A proline-rich loop is an awkward thing to grip. Prolines lack a backbone NH, so they offer a partner only nonpolar rings and carbonyl oxygens. The site on this target, an immunity protein 35 domain-containing protein from Actinomycetes, combined such a loop with exposed tryptophans and acidic side chains, setting greasy and charged surfaces side by side.

Target sequence: MISEERAVELVESFLARERLTWPWRGPVPELAVYHVEEHAVGWLAFWDTAESARTGDVRDSLHGGGHYLVDRHDGSIHHVPAAGWSDEGWEEHYLLQTKGIGPPDPLASAVRELVHSAGAVAAMSHLRKQAPRLSLQEAKTYVATVRDGAEPPEELASLTRKEKKWPPLPIETLAGPVQ

Starting binder sequence: GLYDEYMRAYEEYEEAVADYEEALRTFDPSSEEGRRRIGLAYQRKVIARDELEAAYLLYMEEERRRR

In silico complex, binder last:
């Protein structure tokens, strides 16, 4: 597990090395982390010029400064686009892209809850509304499988997924794991 | 449309990232010319990333308006 203090050290060390290759128009400024947010997947470190970090005056900053995510477990460093942080699924996207860990299937979970709280007919109605590509027989198999405590077969689960029309904003890995 | 613009920006960003990674493998950061070549590729990547985020925000706004 990477501590907050260690995450700051990792980012500042990375910045000290990387800033030397950046296209500066003058003296290369010192860079520092000025704020850290804790997330389940890691530490989001916000950085800017050391002068801006000391004064707190964003008018002394690089336009926009920057932010990096430090993985909570392995200390790898990533750029997560700011536009993506407002998306509720951002941490799930990070886990899938960087670690191959998929989220729990929310439809299967909802169907399981409905089977137990309101019965198979209610679960079927919800499933068919959410996943119209399933035939009636496929929907029955799905509900029966979930009712019996199993995961839906991949063949059926794939038919319930909404086709993503737009790829999510990519995460850029900037430095690999430490230790 | 917004789909086409987002996909164009996405492809440009992926190309810029690949070019930057190639520049890191190809050029010597201890030399002035190496730093210059790496810096140009970095700048292109940052510009492409900013354009991609802008296209994404337009997509999100349009999707929200369509419910």
């Amino acid at each position: 597990m990477i501590s907050e203090e260690r995450a700051v050290e990792l980012v500042e060390s990375f910045l000290a090395r990387e800033r030397l290759t950046w296209p500066w128009r003058g003296p290369v400024p010192e860079l520092a982390v000025y704020h850290v947010e804790e997330h389940a997947v890691g530490w989001l470190a916000f950085w800017d010029t050391a002068e801006s970090a000391r004064t707190g005056d964003v008018r002394d900053s690089l336009h926009g400064g920057g932010h990096y995510l430090v993985d909570r477990h392995d200390g790898s460093i990533h750029h997560v686009p700011a536009a993506g942080w407002s998306d509720e699924g951002w941490e799930e996207h990070y886990l899938l892209q960087t670690k191959g860990i998929g989220p729990p299937d929310p439809l299967a979970s909802a169907v399981r809850e409905l089977v137990h709280s309101a019965g198979a007919v209610a679960a079927m109605s919800h499933l068919r509304k959410q996943a119209p590509r399933l035939s009636l027989q496929e929907a029955k198999t799905y509900v029966a499988t979930v009712r019996d405590g199993a995961e839906p077969p991949e063949e059926l689960a794939s038919l319930t997924r909404k086709e993503k029309k737009w790829p999510p904003l990519p995460i850029e890995t900037l430095a690999g794991p430490v230790q | 449309g917004l789909y086409d613009e987002y996909m164009r920006a996405y492809e440009e960003y992926e190309e810029a990232v690949a070019d930057y990674e190639e520049a890191l493998r190809t050029f010597d950061p201890s030399s002035e010319e190496g730093r210059r070549r790496i810096g140009l590729a970095y700048q292109r990547k940052v510009i492409a990333r900013d354009e991609l985020e802008a296209a994404y925000l337009l997509y999100m706004e349009e999707e929200r308006r369509r419910r």

The binder was a 67-residue minibinder that met the target with two helices, and all mutations were made in it. Every structure and binding outcome here was computed, and none was measured.

## Mutant 1

M7E + L57Y + Y59F changed residues that lay against target Pro167, Ala83 and Trp166, respectively. Predicted affinity decreased relative to the starting design. Phe59 stayed on Trp166, but Glu7 and Tyr57 found no lasting partner, so lost nonpolar contact was a plausible cause.

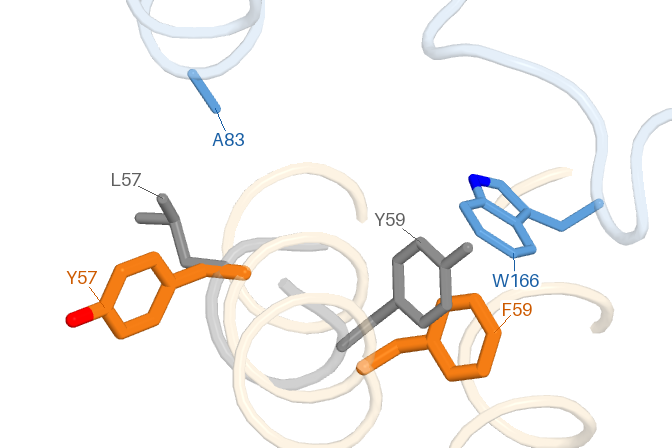
Y59F and L57Y near target Trp166 and Ala83, with old side chains in gray, new ones in orange and target residues in blue. In every panel, a dashed line is a polar contact in that particular model; some don't hold up in repeat predictions, and the text doesn't count them.

## Mutant 2

In Y6H + G39L, the outgoing Tyr6 of helix 1 had rested on target Trp166 and Pro167 and hydrogen-bonded to the Pro167 backbone. Gly39 of helix 2 had only grazed target Thr21 and Pro23. Computed binding went down sharply, and the binder could not be placed reliably. Histidine may have been too short for the backbone bond, or leucine too bulky.

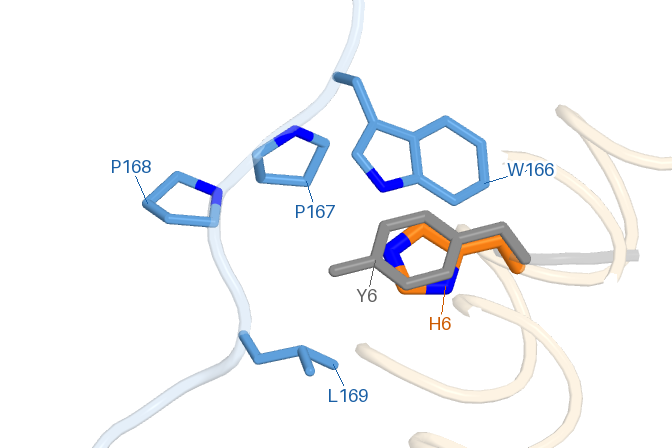
Y6H beside target Trp166, Pro167, Pro168 and Leu169.

## Mutant 3

Y6M + Q43R + L52K replaced the same tyrosine, a glutamine at the edge of target Pro23, and a helix 2 leucine seated on target Leu169 and Pro170. The modelled interaction got much weaker, with no dependable arrangement. Methionine lacks tyrosine's hydroxyl, and lysine brought charge to a nonpolar patch; either could have been costly.

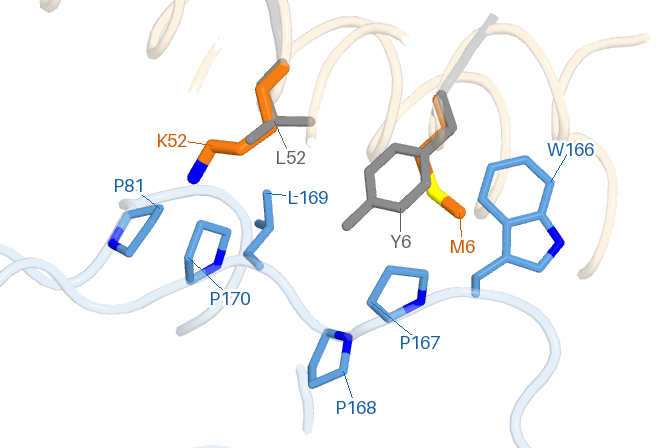
Y6M and L52K, overlaid on the earlier design's pose, near target Trp166, Pro167, Leu169 and Pro170.

## Mutant 4

Y13H + I38V + E53G came next. Tyr13 had covered target Pro170 and hydrogen-bonded to Glu172, while Ile38 had brushed target Thr21. Glu53 had lain against target Pro81 and Ala83, bonding to the backbone of Ala82 and Ala83. Predicted affinity was far lower, and the complex was uncertain. Glycine could not have kept those side-chain bonds and may also have loosened helix 2.

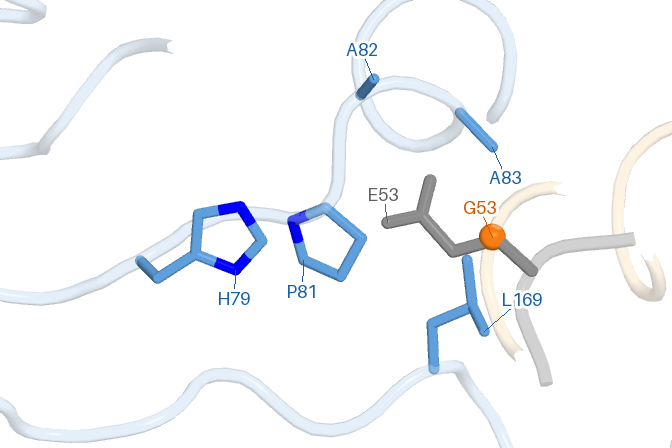
E53G facing target Pro81, Ala82 and Ala83.

## Mutant 5

G39A + Y56V altered the glycine near target Thr21 and a tyrosine that spanned target Ala83 and Leu169 while hydrogen-bonding to Asp87. Computed binding went down steeply, leaving no trustworthy geometry. Valine was perhaps too small to bridge those surfaces, though crowding by Ala39 could not be excluded.

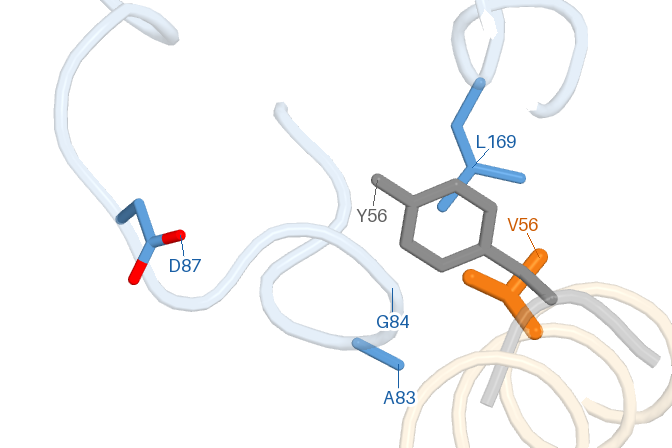
Y56V near target Ala83, Asp87 and Leu169.

## Mutant 6

R35F + L52T exchanged an arginine that skimmed target Leu20 and Thr21, along with the leucine on target Leu169 and Pro170. Predicted affinity decreased greatly, and no convincing placement emerged. Threonine's hydroxyl may have suited the nonpolar patch poorly, but the phenylalanine was not tested separately.

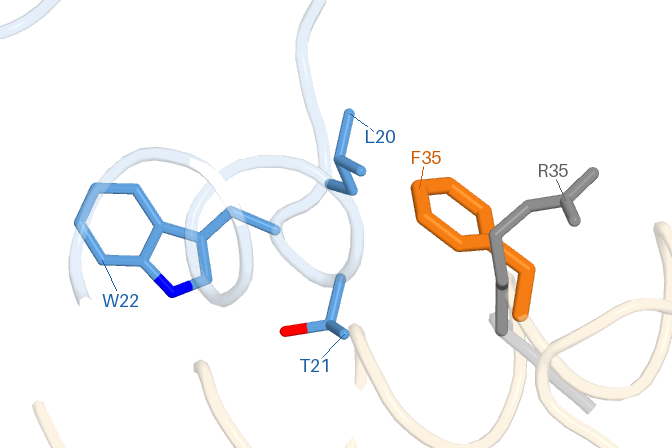
R35F beside target Leu20, Thr21 and Trp22.

## Mutant 7

Y10R + L24R put arginines into helix 1, where Tyr10 had rested on target Pro167 and Pro170 and Leu24 had lacked a consistent partner. The modelled interaction got stronger, and this mutant replaced the starting design as the current lead.

Arg10 lay along Pro167 and hydrogen-bonded to the target's Pro168 backbone, while Arg24 formed a salt bridge with target Glu18. Binder Tyr6 also gained a bond to the Pro168 backbone, and Val17 met target Glu172. Arginine probably suited the loop because its hydrocarbon stem can cover a proline while its tip donates to a carbonyl, although either mutation could have driven the gain.

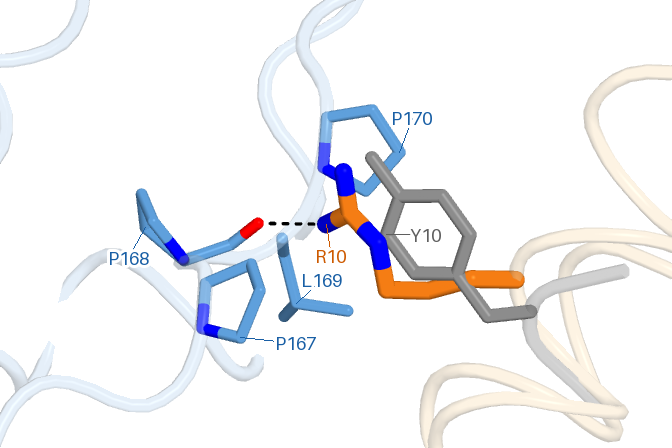
Y10R along target Pro167, Pro168, Leu169 and Pro170.

## Mutant 8

E14L + V17I + Y59F changed a glutamate with no persistent target contact, the valine against target Glu172 and the tyrosine on target Trp166. Predicted affinity increased, making this the current lead.

Leu14 reached target Pro170, and Ile17 and Phe59 kept their predecessors' partners. Binder Arg10 also settled onto Pro170, while Tyr6 eased off Pro167. Better nonpolar cover of Pro170 was a likely explanation. Y59F had also appeared in mutant 1, so its own effect remained unclear.

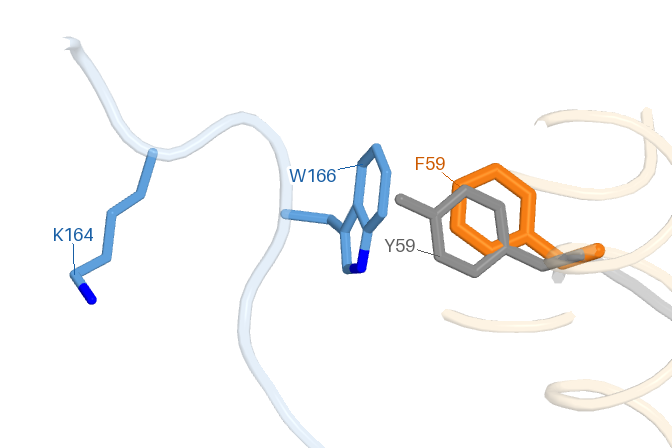
Y59F near target Lys164 and Trp166.

## Mutant 9

L52V + Y56F trimmed the leucine on target Leu169 and Pro170 and removed the hydroxyl bonded to target Asp87. Computed binding was essentially unchanged, and the current lead stayed. Val52 held only Leu169, while Phe56 retained Ala83 and Leu169. The ring at 56 therefore seemed to matter more than its hydrogen bond.

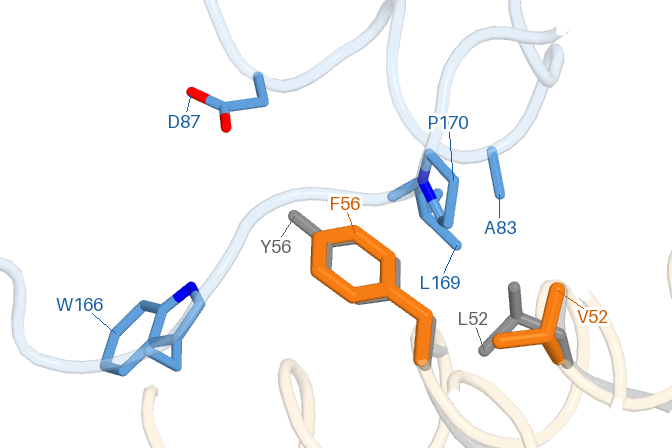
L52V and Y56F among target Ala83, Asp87, Leu169 and Pro170.

## Mutant 10

Y6H + M7L replaced Tyr6, which now touched target Trp166 and bonded to the backbone from Pro167 to Leu169, and Met7, which lay on Pro167. Predicted affinity was lower than for the current lead. Leu7 kept its contact, but His6 only skimmed the loop, and binder Glu63 left Trp166. The missing backbone bonds were the likeliest cause.

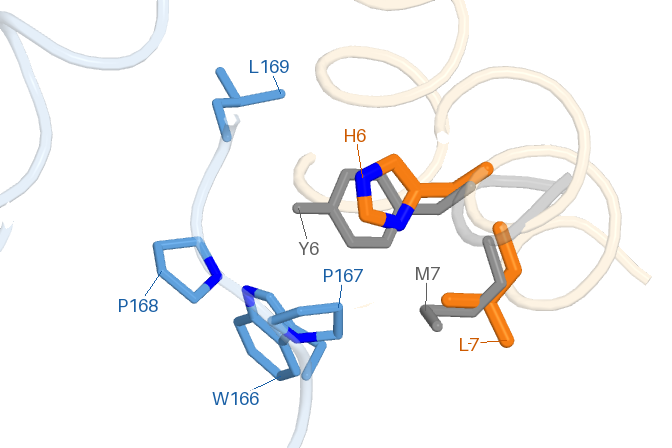
Y6H and M7L beside target Trp166, Pro167, Pro168 and Leu169.

## Mutant 11

L14I + E53W changed the leucine on target Pro170 and the glutamate bonded to the target backbone at Ala82 and Ala83. The modelled interaction got weaker. Ile14 remained on Pro170, and Trp53 spread across target His67, His79, Pro81, Trp85 and Leu169. However, the backbone bonds vanished, binder Tyr56 lost target Asp87, and Leu57 lost Ala83. Broader contact apparently did not repay those losses.

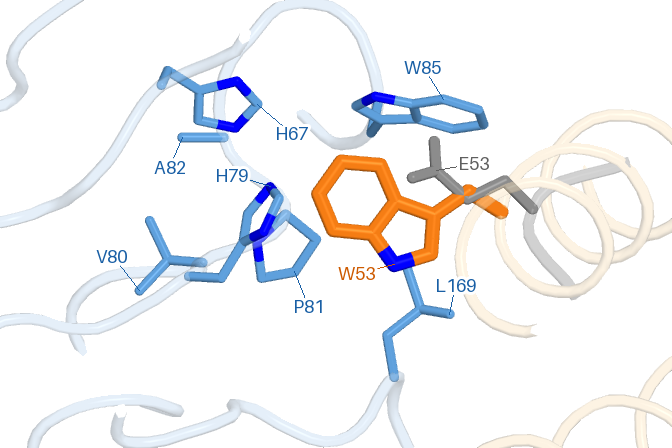
E53W among target His67, His79, Pro81, Trp85 and Leu169.

## Mutant 12

I38K + L52Y + L57R altered helix 2 residues touching target Thr21, the Leu169 and Pro170 pair, and Ala83, respectively. Computed binding went down a long way. Lys38 gained a salt bridge to target Glu18 and Arg57 stayed on Ala83, but Tyr52 traded Leu169 for Pro81. Its bulk may have displaced helix 1, since binder Tyr6 lost its bond to Leu169, Arg10 left Pro170, and Tyr13 lost its bond to Glu172.

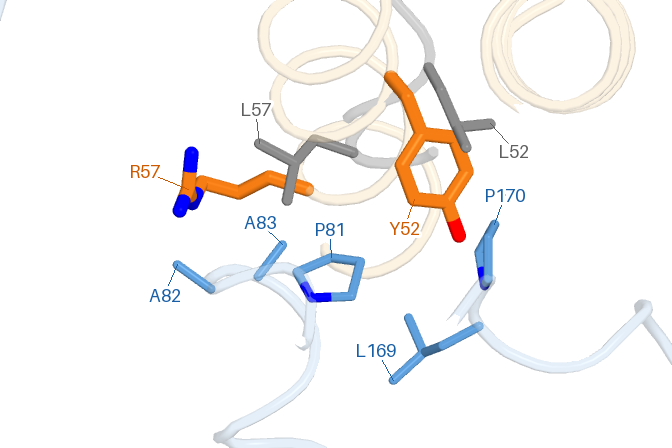
L52Y and L57R near target Pro81, Ala83, Leu169 and Pro170.

## Mutant 13

R35M + L52Y + L57F changed the same two leucines and the arginine bordering target Leu20 and Thr21. Predicted affinity decreased markedly. Met35 settled on Leu20 and Thr21, and Tyr52 kept Leu169 and Pro170, but Phe57 came away from Ala83. Binder Tyr6 and Arg10 suffered the same losses as in mutant 12, suggesting that the shared tyrosine crowded the loop, although position 57 changed both times too.

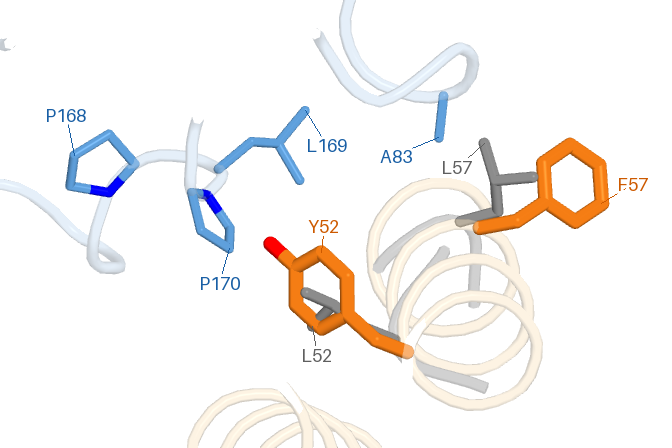
L52Y and L57F near target Ala83, Leu169 and Pro170.

## Mutant 14

E21D + F59E shortened a binder glutamate that grazed target Thr173 and replaced the ring on target Trp166. Predicted affinity held about level, so the current lead was kept. Glu59 still lay against Trp166, suggesting that an aromatic residue was optional there. Asp21 sat near the like charge of target Glu172, and binder Tyr13 lost its bond to that residue; the contacts did not explain why this cost so little.

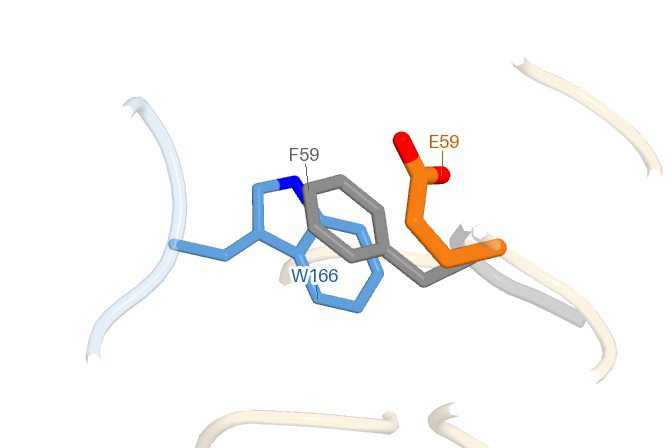
F59E against target Trp166.

## Mutant 15

I17R + R24H + E53Q changed the isoleucine on target Glu172, the arginine paired with target Glu18, and the glutamate bonded to the target's Ala82 and Ala83 backbone. The modelled interaction stayed much the same, and the mutant was not adopted. Arg17 kept Glu172 and bonded to the target's Ile171 backbone, His24 hydrogen-bonded to Glu18, and Gln53 preserved the backbone bonds. Position 53 seemed to need reach and hydrogen bonding more than charge.

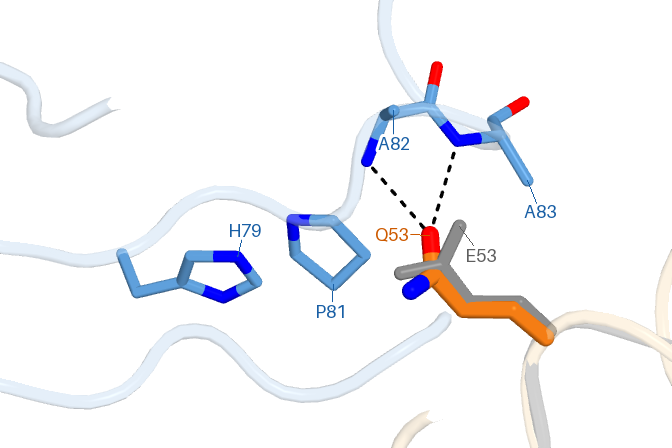
E53Q facing target His79, Pro81, Ala82 and Ala83.

## Mutant 16

Y3F + Y20F + E53S replaced a tyrosine on target Trp166, another hydrogen-bonded to target Glu18, and Glu53 again. Computed binding went down heavily. Phe3 stayed on Trp166, Phe20 had no regular partner, and Ser53 only brushed target Pro81 and Ala83. Serine was probably too short to reach the backbone, consistent with the earlier mutants at 53.

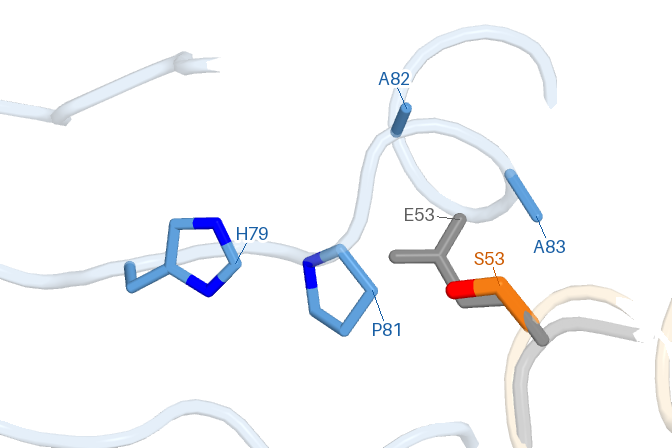
E53S near target Pro81, Ala82 and Ala83.

## Mutant 17

E11A + Y20H changed a helix 1 glutamate that made no sustained target contact and the tyrosine bonded to target Glu18. Predicted affinity was higher, and this became the current lead. Neither new residue engaged the target consistently, though binder Gln43 now rested on target Pro23. The contacts offered little explanation, but the bond from Tyr20 appeared dispensable.

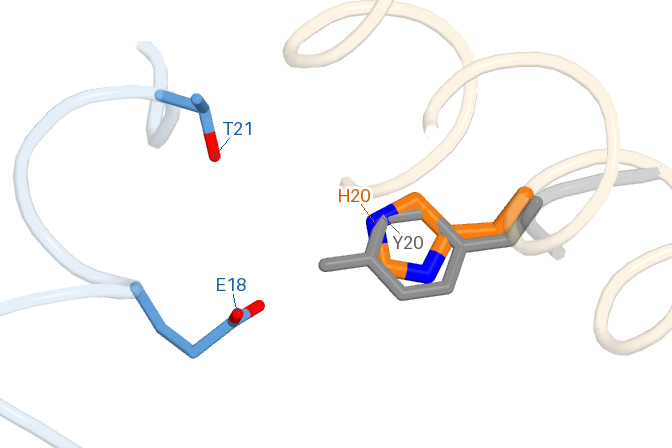
Y20H near target Glu18 and Thr21.

## Mutant 18

E21R + P29I + Q43S changed binder residues that grazed target Thr173, brushed target Thr21 from the connecting loop, and lay on target Pro23, respectively. Computed binding hardly moved, leaving the current lead in place. Arg21 bonded to the Thr173 backbone and Ile29 met Thr21, while Ser43 largely withdrew from Pro23. These peripheral gains and losses may have cancelled.

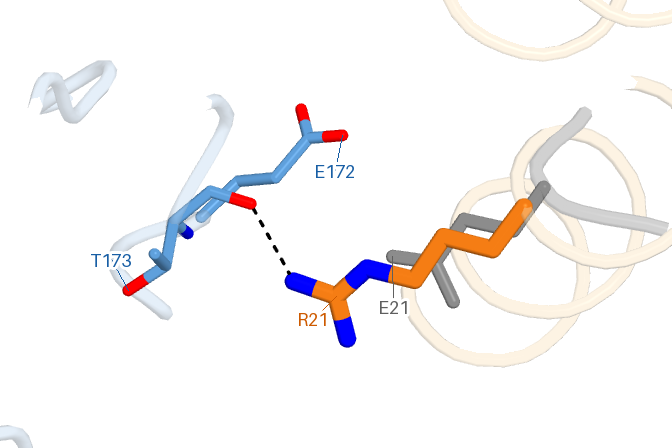
E21R beside target Glu172 and Thr173.

## The resulting design

Mutant 17 was the best overall, carrying Y10R + E11A + L14 in place of Glu14 (E14L) + V17I + Y20H + L24R + Y59F. Its predicted affinity was far higher than that of the starting design, and its interface was modelled with confidence.

Final binder sequence: GLYDEYMRARAEYLEAIADHEEARRTFDPSSEEGRRRIGLAYQRKVIARDELEAAYLLFMEEERRRR

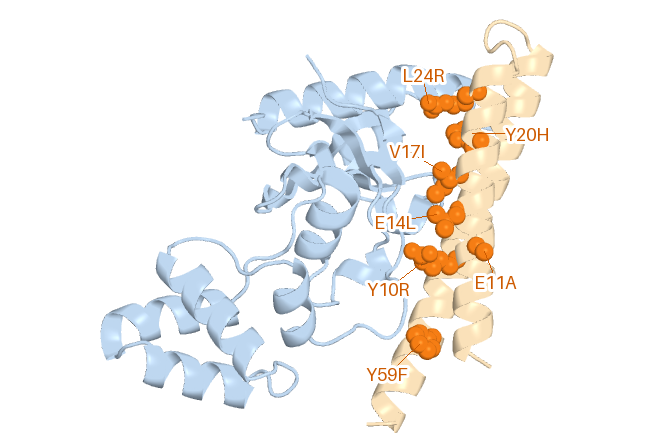
The whole final complex, with the target in pale blue, the binder in pale orange and side chains that differ from the start as orange spheres.

## What the predictions favored

Most mutations were tested in combination, so these preferences were inferred. Along the target loop from Trp166 to Pro170, the predictions favored long hydrogen-bond donors at binder positions 6 and 10, tyrosine and arginine respectively, reaching the backbone. Binder Tyr3, Met7, Tyr13 and Leu14 covered the loop's rings, while position 59 accepted varied side chains.

On helix 2, they favored a modest aliphatic residue at 52, glutamate or glutamine at 53 for the target's Ala82 and Ala83 backbone, an aromatic ring at 56, and leucine at 57. The target's acids were met by binder Arg24 at Glu18 and by Tyr13 and Lys45 at Glu172. Binder Tyr42 and Arg49 rested on target Trp22 and His79, but these, like Lys45, were never varied.

The changes to avoid, judged by predicted affinity, were losing tyrosine at 6, putting a polar or bulky residue at 52, making 53 very short or very large, and removing the ring at 56. New contacts elsewhere did not rescue mutants that lost hydrogen bonds to the target's backbone.